Scientist: The target is a DUF4286 domain-containing protein from Aquicella: MVIYEVNLSINNDIFQEYYEWLLPHIQQMLLFNGFIKSEIGMVENNEDDNQNHLRVSYTVDSYDNLQHYFDHHASEMRAEAINRFGDKINVTRRIILEPLTLCA

The binder is a nanobody, starting as: QVQLQESGGGLEQPGGSLRLSCATSGVTFIIRPMGWYRQAPGKQRELVATFESRDIPHYADFVEGRFTISRDNAKNTVYLQMNGLRPEDTAVYYCHAVLRNRRTGIESDYWGQGTQVTVSS

The two are predicted to dock like this:
Amino acid sequence: MVIYEVNLSINNDIFQEYYEWLLPHIQQMLLFNGFIKSEIGMVENNEDDNQNHLRVSYTVDSYDNLQHYFDHHASEMRAEAINRFGDKINVTRRIILEPLTLCA
Amino acid sequence: QVQLQESGGGLEQPGGSLRLSCATSGVTFIIRPMGWYRQAPGKQRELVATFESRDIPHYADFVEGRFTISRDNAKNTVYLQMNGLRPEDTAVYYCHAVLRNRRTGIESDYWGQGTQVTVSS
């Protein structure tokens, strides 16, 4: 099991439009083989930079299924966002291996 | 500092050919997908061609077999051979790469400044 983490920096003037587009986009992502769930959160921003920050994570059942997404689907999904919002969104990504949840 | 440098744009006639190059500087990065987008005046930036994995090319439908993406991994350079050029291919062509920082493991999108391709009508 792995986590695919996406961090988004979004100019405030387009945030509402982006968020309304993002939720259906995440639902489309969850249809890919091995994608189990997504968690979305606002990241606390202490800068005066006129931006909102989101963290979107996807839990995927294996690295192989995430790699299949990269090989066959990621370019199209990325192109969709770029076509609609251009360079108004800054995106960073990482892969988290061997996630472990501990409960109180 | 990461830079993507495009070259090879210019003015061409319909049916002509151009070859675009994009070189990456910055040896501390792992290149994931790398390829080309284009943007005509007043239009949205759109995918032309990209390597999704290092060996798997993907092309937009409008390419219709006219363009070929290739690469030289020793030079961290990607090429776009453009044949059968049409006036609607007129746009600024941008190199795009997803680069992973070796120290942090963080991947980001990087863009070149663009090269103009003009096909006379």

How does it sit?

Colleague: Numbering each chain sequentially, the binder's framework residues Y37, Q44, R45, L47 and W111 cover the target's helical A79, I82 and N83. CDR2 meets the target's D71, S75 and E76. CDR3 lies along a target strand, with I106 against its T92 and both E107 and D109 engaging its R93. All structures and outcomes here come from a prediction model, with no binding measurements behind them. Each step is compared with the template, the best design so far.

Scientist: Take R102->L in CDR3, where the arginine has no lasting contact with the target.

Colleague: It is inferior by the score, so the starting design remains the template. Leucine makes no steady contact either, but over in CDR2, E52 and S53 lose their hold on the target's D71. The effect seems indirect.

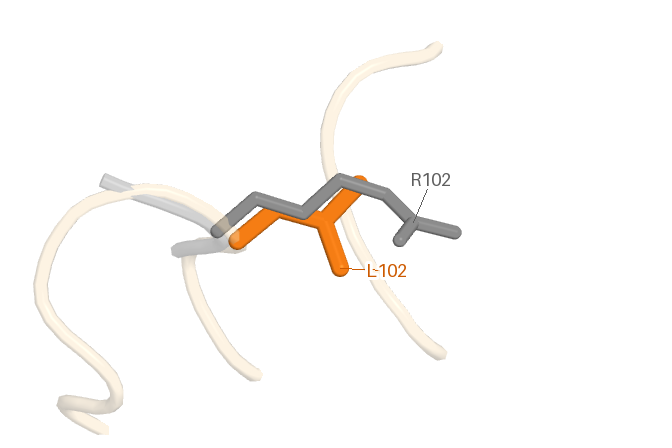
R102->L, with no target residue near enough to draw; close-ups show old side chains in gray, new ones in orange and target residues in blue. Dashes in these pictures mark polar contacts in a single prediction; the discussion ignores those that don't recur across predictions.

Scientist: What about P33->Y/E52->Q/E107->W? P33 in CDR1 grazes the target's R78, E52 rests on its D71 and S75, and E107 lies against its R93 with a backbone-to-backbone hydrogen bond.

Colleague: The trio is predicted to be neutral and is not kept. Y33 and the unchanged V98 pack against the target's R78, while Q52 touches its D71 and hydrogen-bonds to its H72 backbone. W107 keeps the backbone bond and spreads over the target's F70, R93 and I95. More contact brings no net gain, though individual effects could be cancelling.

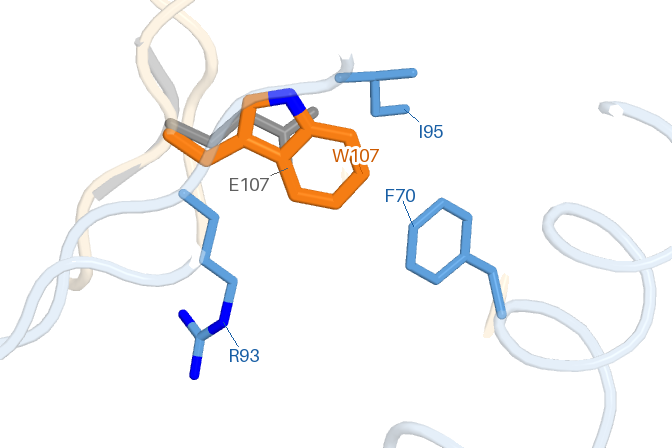
E107->W with the target's F70, R93 and I95.

Scientist: And V98->A in CDR3? The valine only brushes the target's R78 and R93.

Colleague: The score is about level, and the template stands. Alanine still brushes R78. In the framework, Q44 gains contact with the target's R84, including a hydrogen bond to its backbone, and the L47 backbone bonds to the target's N83, without evident benefit.

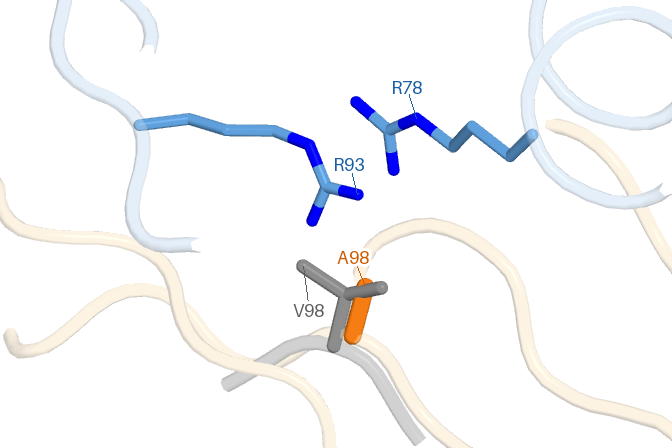
V98->A with the target's R78 and R93.

Scientist: Next is G105->S/S108->K/D109->G, all in CDR3. G105 skims the target's R93 and R94, S108 skims its V91 and T92, and D109 forms a salt bridge with its R93.

Colleague: This is predicted to be strongly deleterious, and we discard it. The model cannot place the binder with confidence, so there are no new contacts to read. Removing an acid and adding a lysine near target arginines is a plausible cause, but this step cannot separate the swaps.

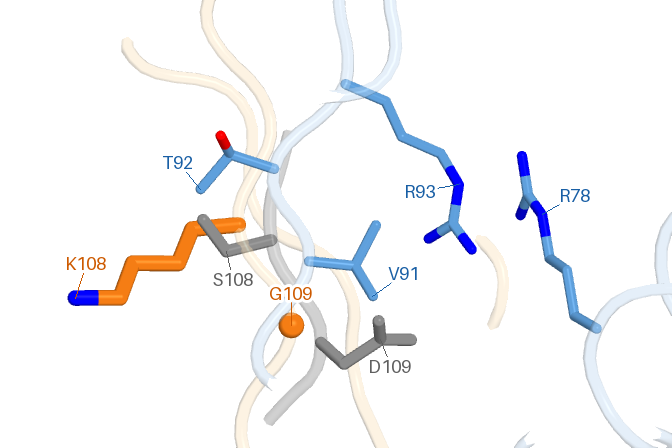
S108->K and D109->G with the target's R78, V91, T92 and R93.

Scientist: How about T28->G/P33->A/E52->N? In CDR1, T28 has no stable contact and P33 grazes the target's R78; E52 lies on the target's D71 and S75.

Colleague: That design is superior by the score and becomes the template. G28 stays out of contact, A33 grazes R78, and N52 hydrogen-bonds to the D71 backbone, while S53 loses its bond to D71. The binder's L47, H58 and V98 gain contacts with the target's N83, S75 and R78, respectively. Taking an acid away from beside D71 may relieve repulsion, but the credit belongs to the set, and the earlier set with glutamine there was only neutral.

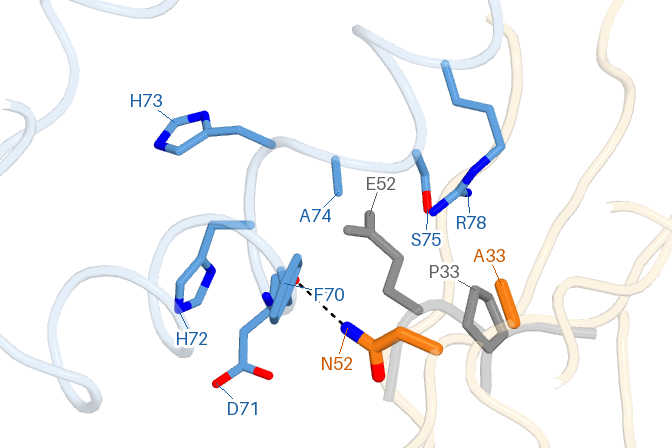
E52->N and P33->A with the target's F70, D71, H72, H73, A74, S75 and R78.

Scientist: What does I106->V do? That CDR3 isoleucine sits against the target's T92.

Colleague: It is predicted to be neutral, so isoleucine stays. Valine packs against T92 too, which suggests the extra carbon matters little.

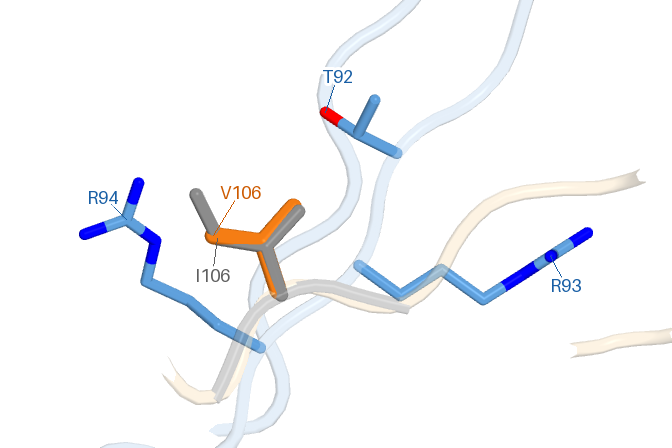
I106->V with the target's T92, R93 and R94.

Scientist: Now R102->L on this template, with the arginine still lacking a steady partner.

Colleague: This time the score hardly moves, and the swap is left out. Leucine again finds no partner. The S53 bond lost on the earlier attempt is already absent, which may be why the cost disappears.

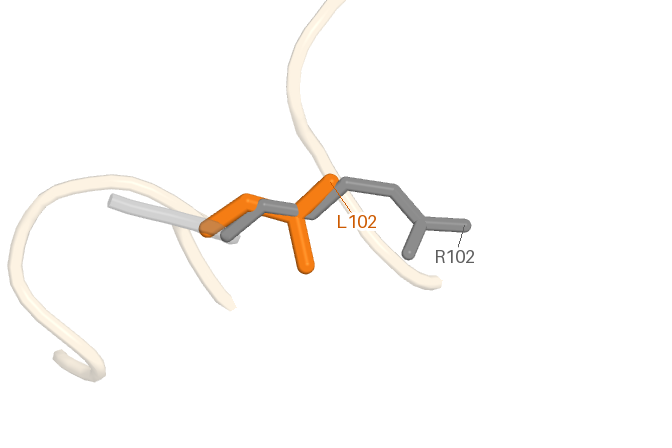
R102->L, with no target residue close enough to show.

Scientist: And V98->A, now that the valine packs against the target's R78?

Colleague: Here it is predicted to be beneficial, and it joins the template. Alanine only grazes R78, while the binder's E107 gains a salt bridge to that arginine. N52 moves its hydrogen bond from the target's D71 backbone to the side chain, and H58 picks up the target's E76. The smaller residue may let R78 reach E107. No such bridge appeared when this swap was neutral, so its value seems to depend on the surrounding residues.

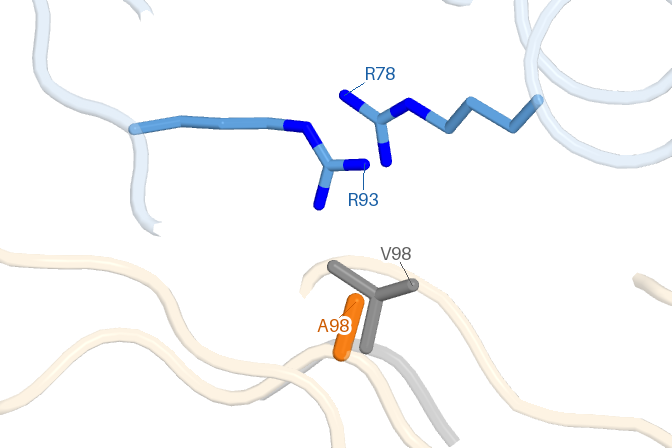
V98->A beside the target's R78 and R93.

Scientist: In CDR2, I56 leans on the target's D71. What happens with I56->H?

Colleague: The variant is inferior by the score and is dropped. Histidine packs against D71 as well, so the contacts do not explain the loss.

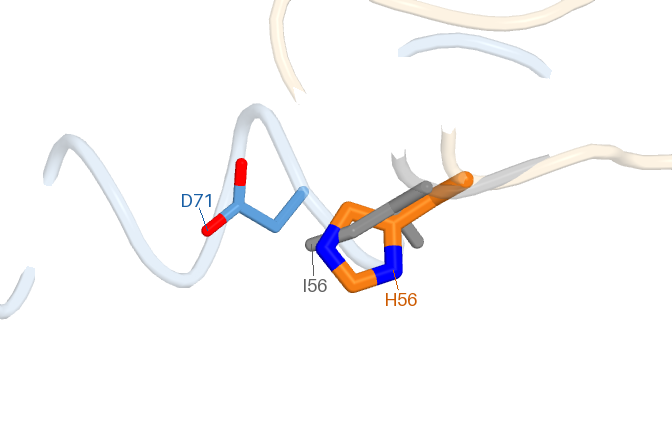
I56->H with the target's D71.

Scientist: Also in CDR2 is T50->F. The threonine just reaches the target's S75.

Colleague: The prediction is strongly deleterious, and threonine stays. Phenylalanine packs against S75, but the binder's R54 loses the target's Q67, I56 comes off the target's D71, and N52 shifts back to the D71 backbone. The ring probably needs more room than there is and pushes CDR2 out of place.

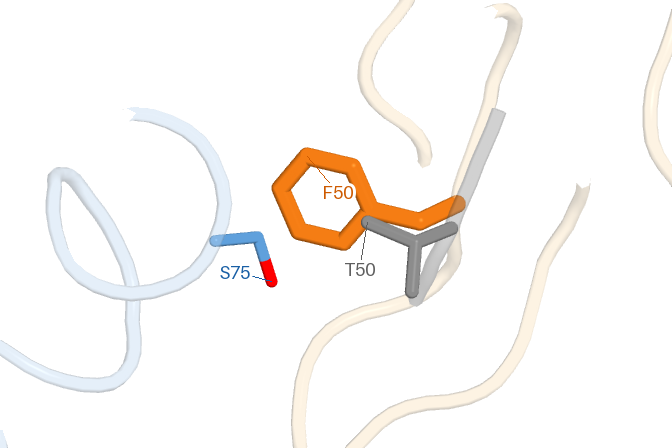
T50->F with the target's S75.

Scientist: What of I56->Y, replacing the same isoleucine on the target's D71?

Colleague: It is neither superior nor inferior by the score, so the template is unchanged. Tyrosine retains D71 and adds the target's H72. A ring evidently fits here, so size alone is unlikely to explain the histidine result.

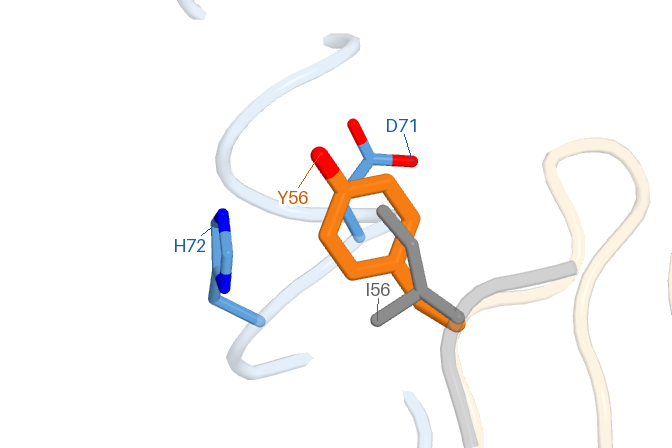
I56->Y with the target's D71 and H72.

Scientist: Its neighbor P57 makes no consistent contact with the target. How does P57->K fare?

Colleague: The swap is predicted to be beneficial and is carried forward. Lysine has no consistent contact either, leaving the gain without a direct explanation. Removing proline may let CDR2 settle differently, or a positive charge may suit the target's acidic D71 and E76 from a distance; both are guesses.

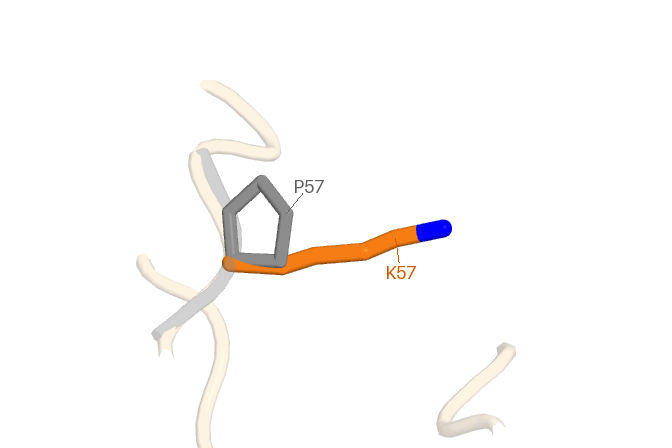
P57->K, with no target residue within drawing range.

Scientist: Consider T50->R, again replacing the threonine that lightly touches the target's S75.

Colleague: It is far inferior by the score and is set aside. The new arginine puts its positive charge near the target's R78. Repulsion probably contributes, but uncharged phenylalanine also does badly, so bulk may be the shared problem.

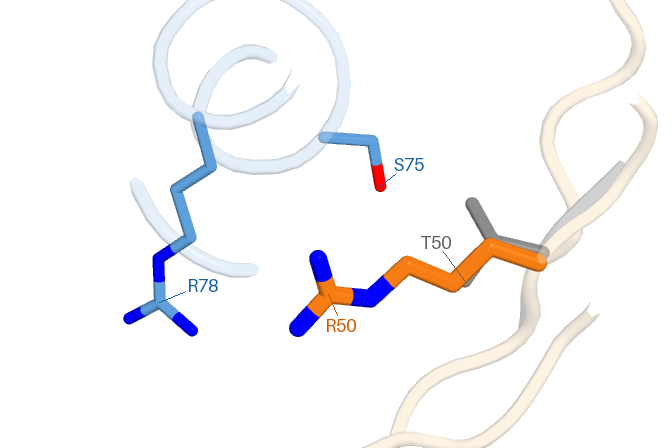
T50->R with the target's S75 and R78.

Scientist: And N52->D? The asparagine hydrogen-bonds to the target's D71.

Colleague: That is predicted to be highly deleterious, so N52 remains. Aspartate has almost the same shape, but it replaces a hydrogen-bond donor with a negative charge right beside D71. With size essentially unchanged, the lost bond and the repulsion are the likely causes.

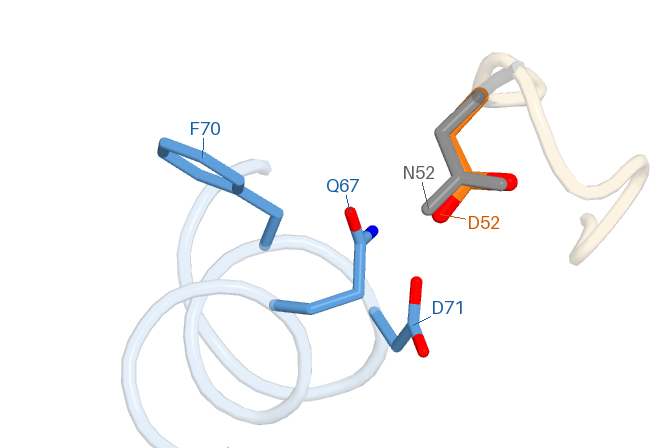
N52->D with the target's Q67, F70 and D71.

Scientist: What about D109->G by itself? The aspartate has that salt bridge to the target's R93.

Colleague: By the score it is inferior, and we keep the aspartate. Glycine merely brushes the target's V91, and the bridge is gone. The charge pair appears to be useful, though glycine may also loosen the loop. This loss could account for part of the earlier triple swap's larger drop, on a different template.

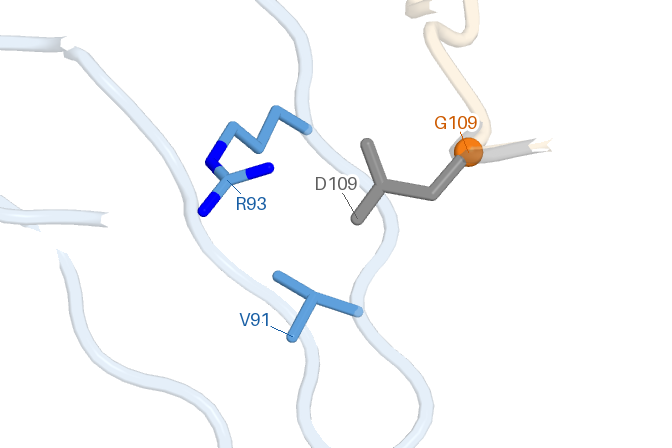
D109->G with the target's V91 and R93.

Scientist: Then G105->R, where the glycine skims the target's R93 and R94?

Colleague: The predicted effect is neutral, and it is not adopted. Arginine makes the same faint contacts. Its side chain presumably points away, so that the added charge costs little.

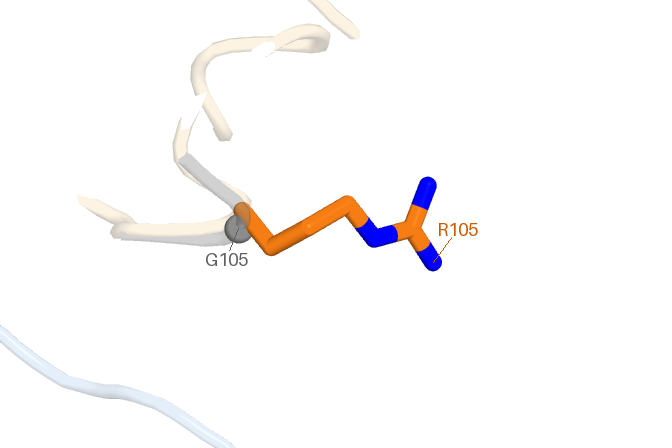
G105->R, with no target residue drawn at this range.

Scientist: How does E107->R go? The glutamate forms salt bridges with the target's R78 and R93, and also packs against R93 and bonds to its backbone.

Colleague: It comes out far inferior by the score, and glutamate is retained. Arginine keeps the backbone bond and packs against the target's R93 and I95, but both bridges vanish. A positive charge between two arginines is the probable trouble. Uncharged tryptophan was tolerated here within a set of swaps, on a template that lacked those bridges.

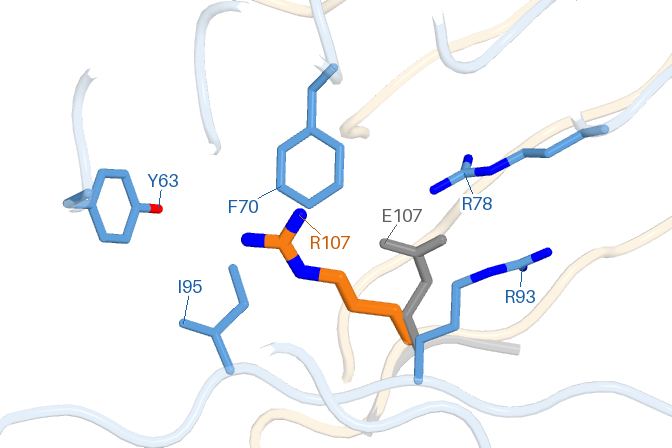
E107->R with the target's Y63, F70, R78, R93 and I95.

Scientist: And N52->Y, in place of the asparagine bonded to the target's D71?

Colleague: Tyrosine is predicted to be strongly deleterious and is not kept. It packs against the target's F70, A74 and R78 and hydrogen-bonds to R78, while the binder's L47 backbone bonds to the target's N83. The position's bond to D71 is lost, however. As with aspartate, giving that up seems costly, and the ring may also crowd the site.

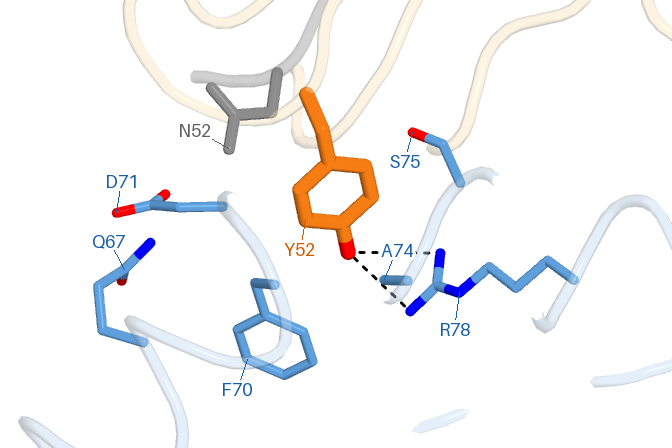
N52->Y with the target's Q67, F70, D71, A74, S75 and R78.

Scientist: Which design is best overall?

Colleague: The one carrying T28->G/P33->A/E52->N/P57->K/V98->A. It is far superior to the start by the score and has a confidently modelled interface, though whether it really binds is unknown.

Its sequence is: QVQLQESGGGLEQPGGSLRLSCATSGVGFIIRAMGWYRQAPGKQRELVATFNSRDIKHYADFVEGRFTISRDNAKNTVYLQMNGLRPEDTAVYYCHAALRNRRTGIESDYWGQGTQVTVSS

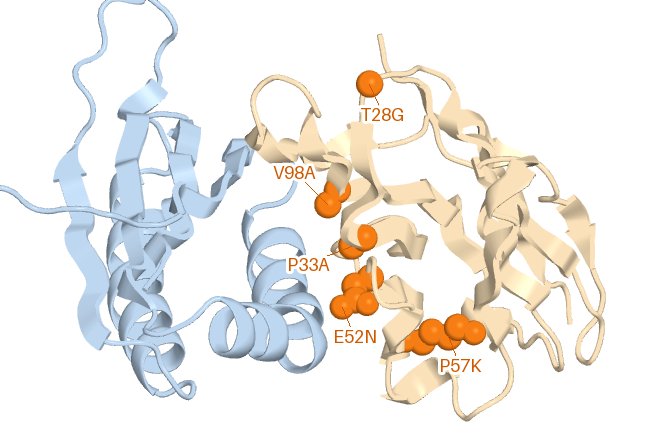
The final complex, with the target in pale blue, the binder in pale orange and side chains that differ from the start as orange spheres.

Scientist: So what does this target want from a binder?

Colleague: The predictions favor three contact regions. The target's D71 is met by CDR2, with a compact, neutral hydrogen-bond donor at N52, a salt bridge from R54 and packing from I56, where tyrosine also serves. H58 rests on the target's S75 nearby.

The target's R78 and R93 favor acids in CDR3: E107 bridges both and bonds to the R93 backbone, and D109 adds another bridge to R93. Alanine at binder position 98 seems to leave room for this, and either isoleucine or valine at 106 covers the target's T92.

The target's A79, I82 and N83 are covered by the binder's framework, including the aromatic Y37 and W111 and the aliphatic L47, though no swap tests those positions. Away from direct contact, lysine is favored over proline at binder position 57.

On the binder, the predictions argue against bulk at 50, aspartate or tyrosine at 52, histidine at 56, a positive charge at 107 and removing the acid at 109. Extra packing does not appear to make up for disturbing the polar pairings with the target's D71, R78 and R93.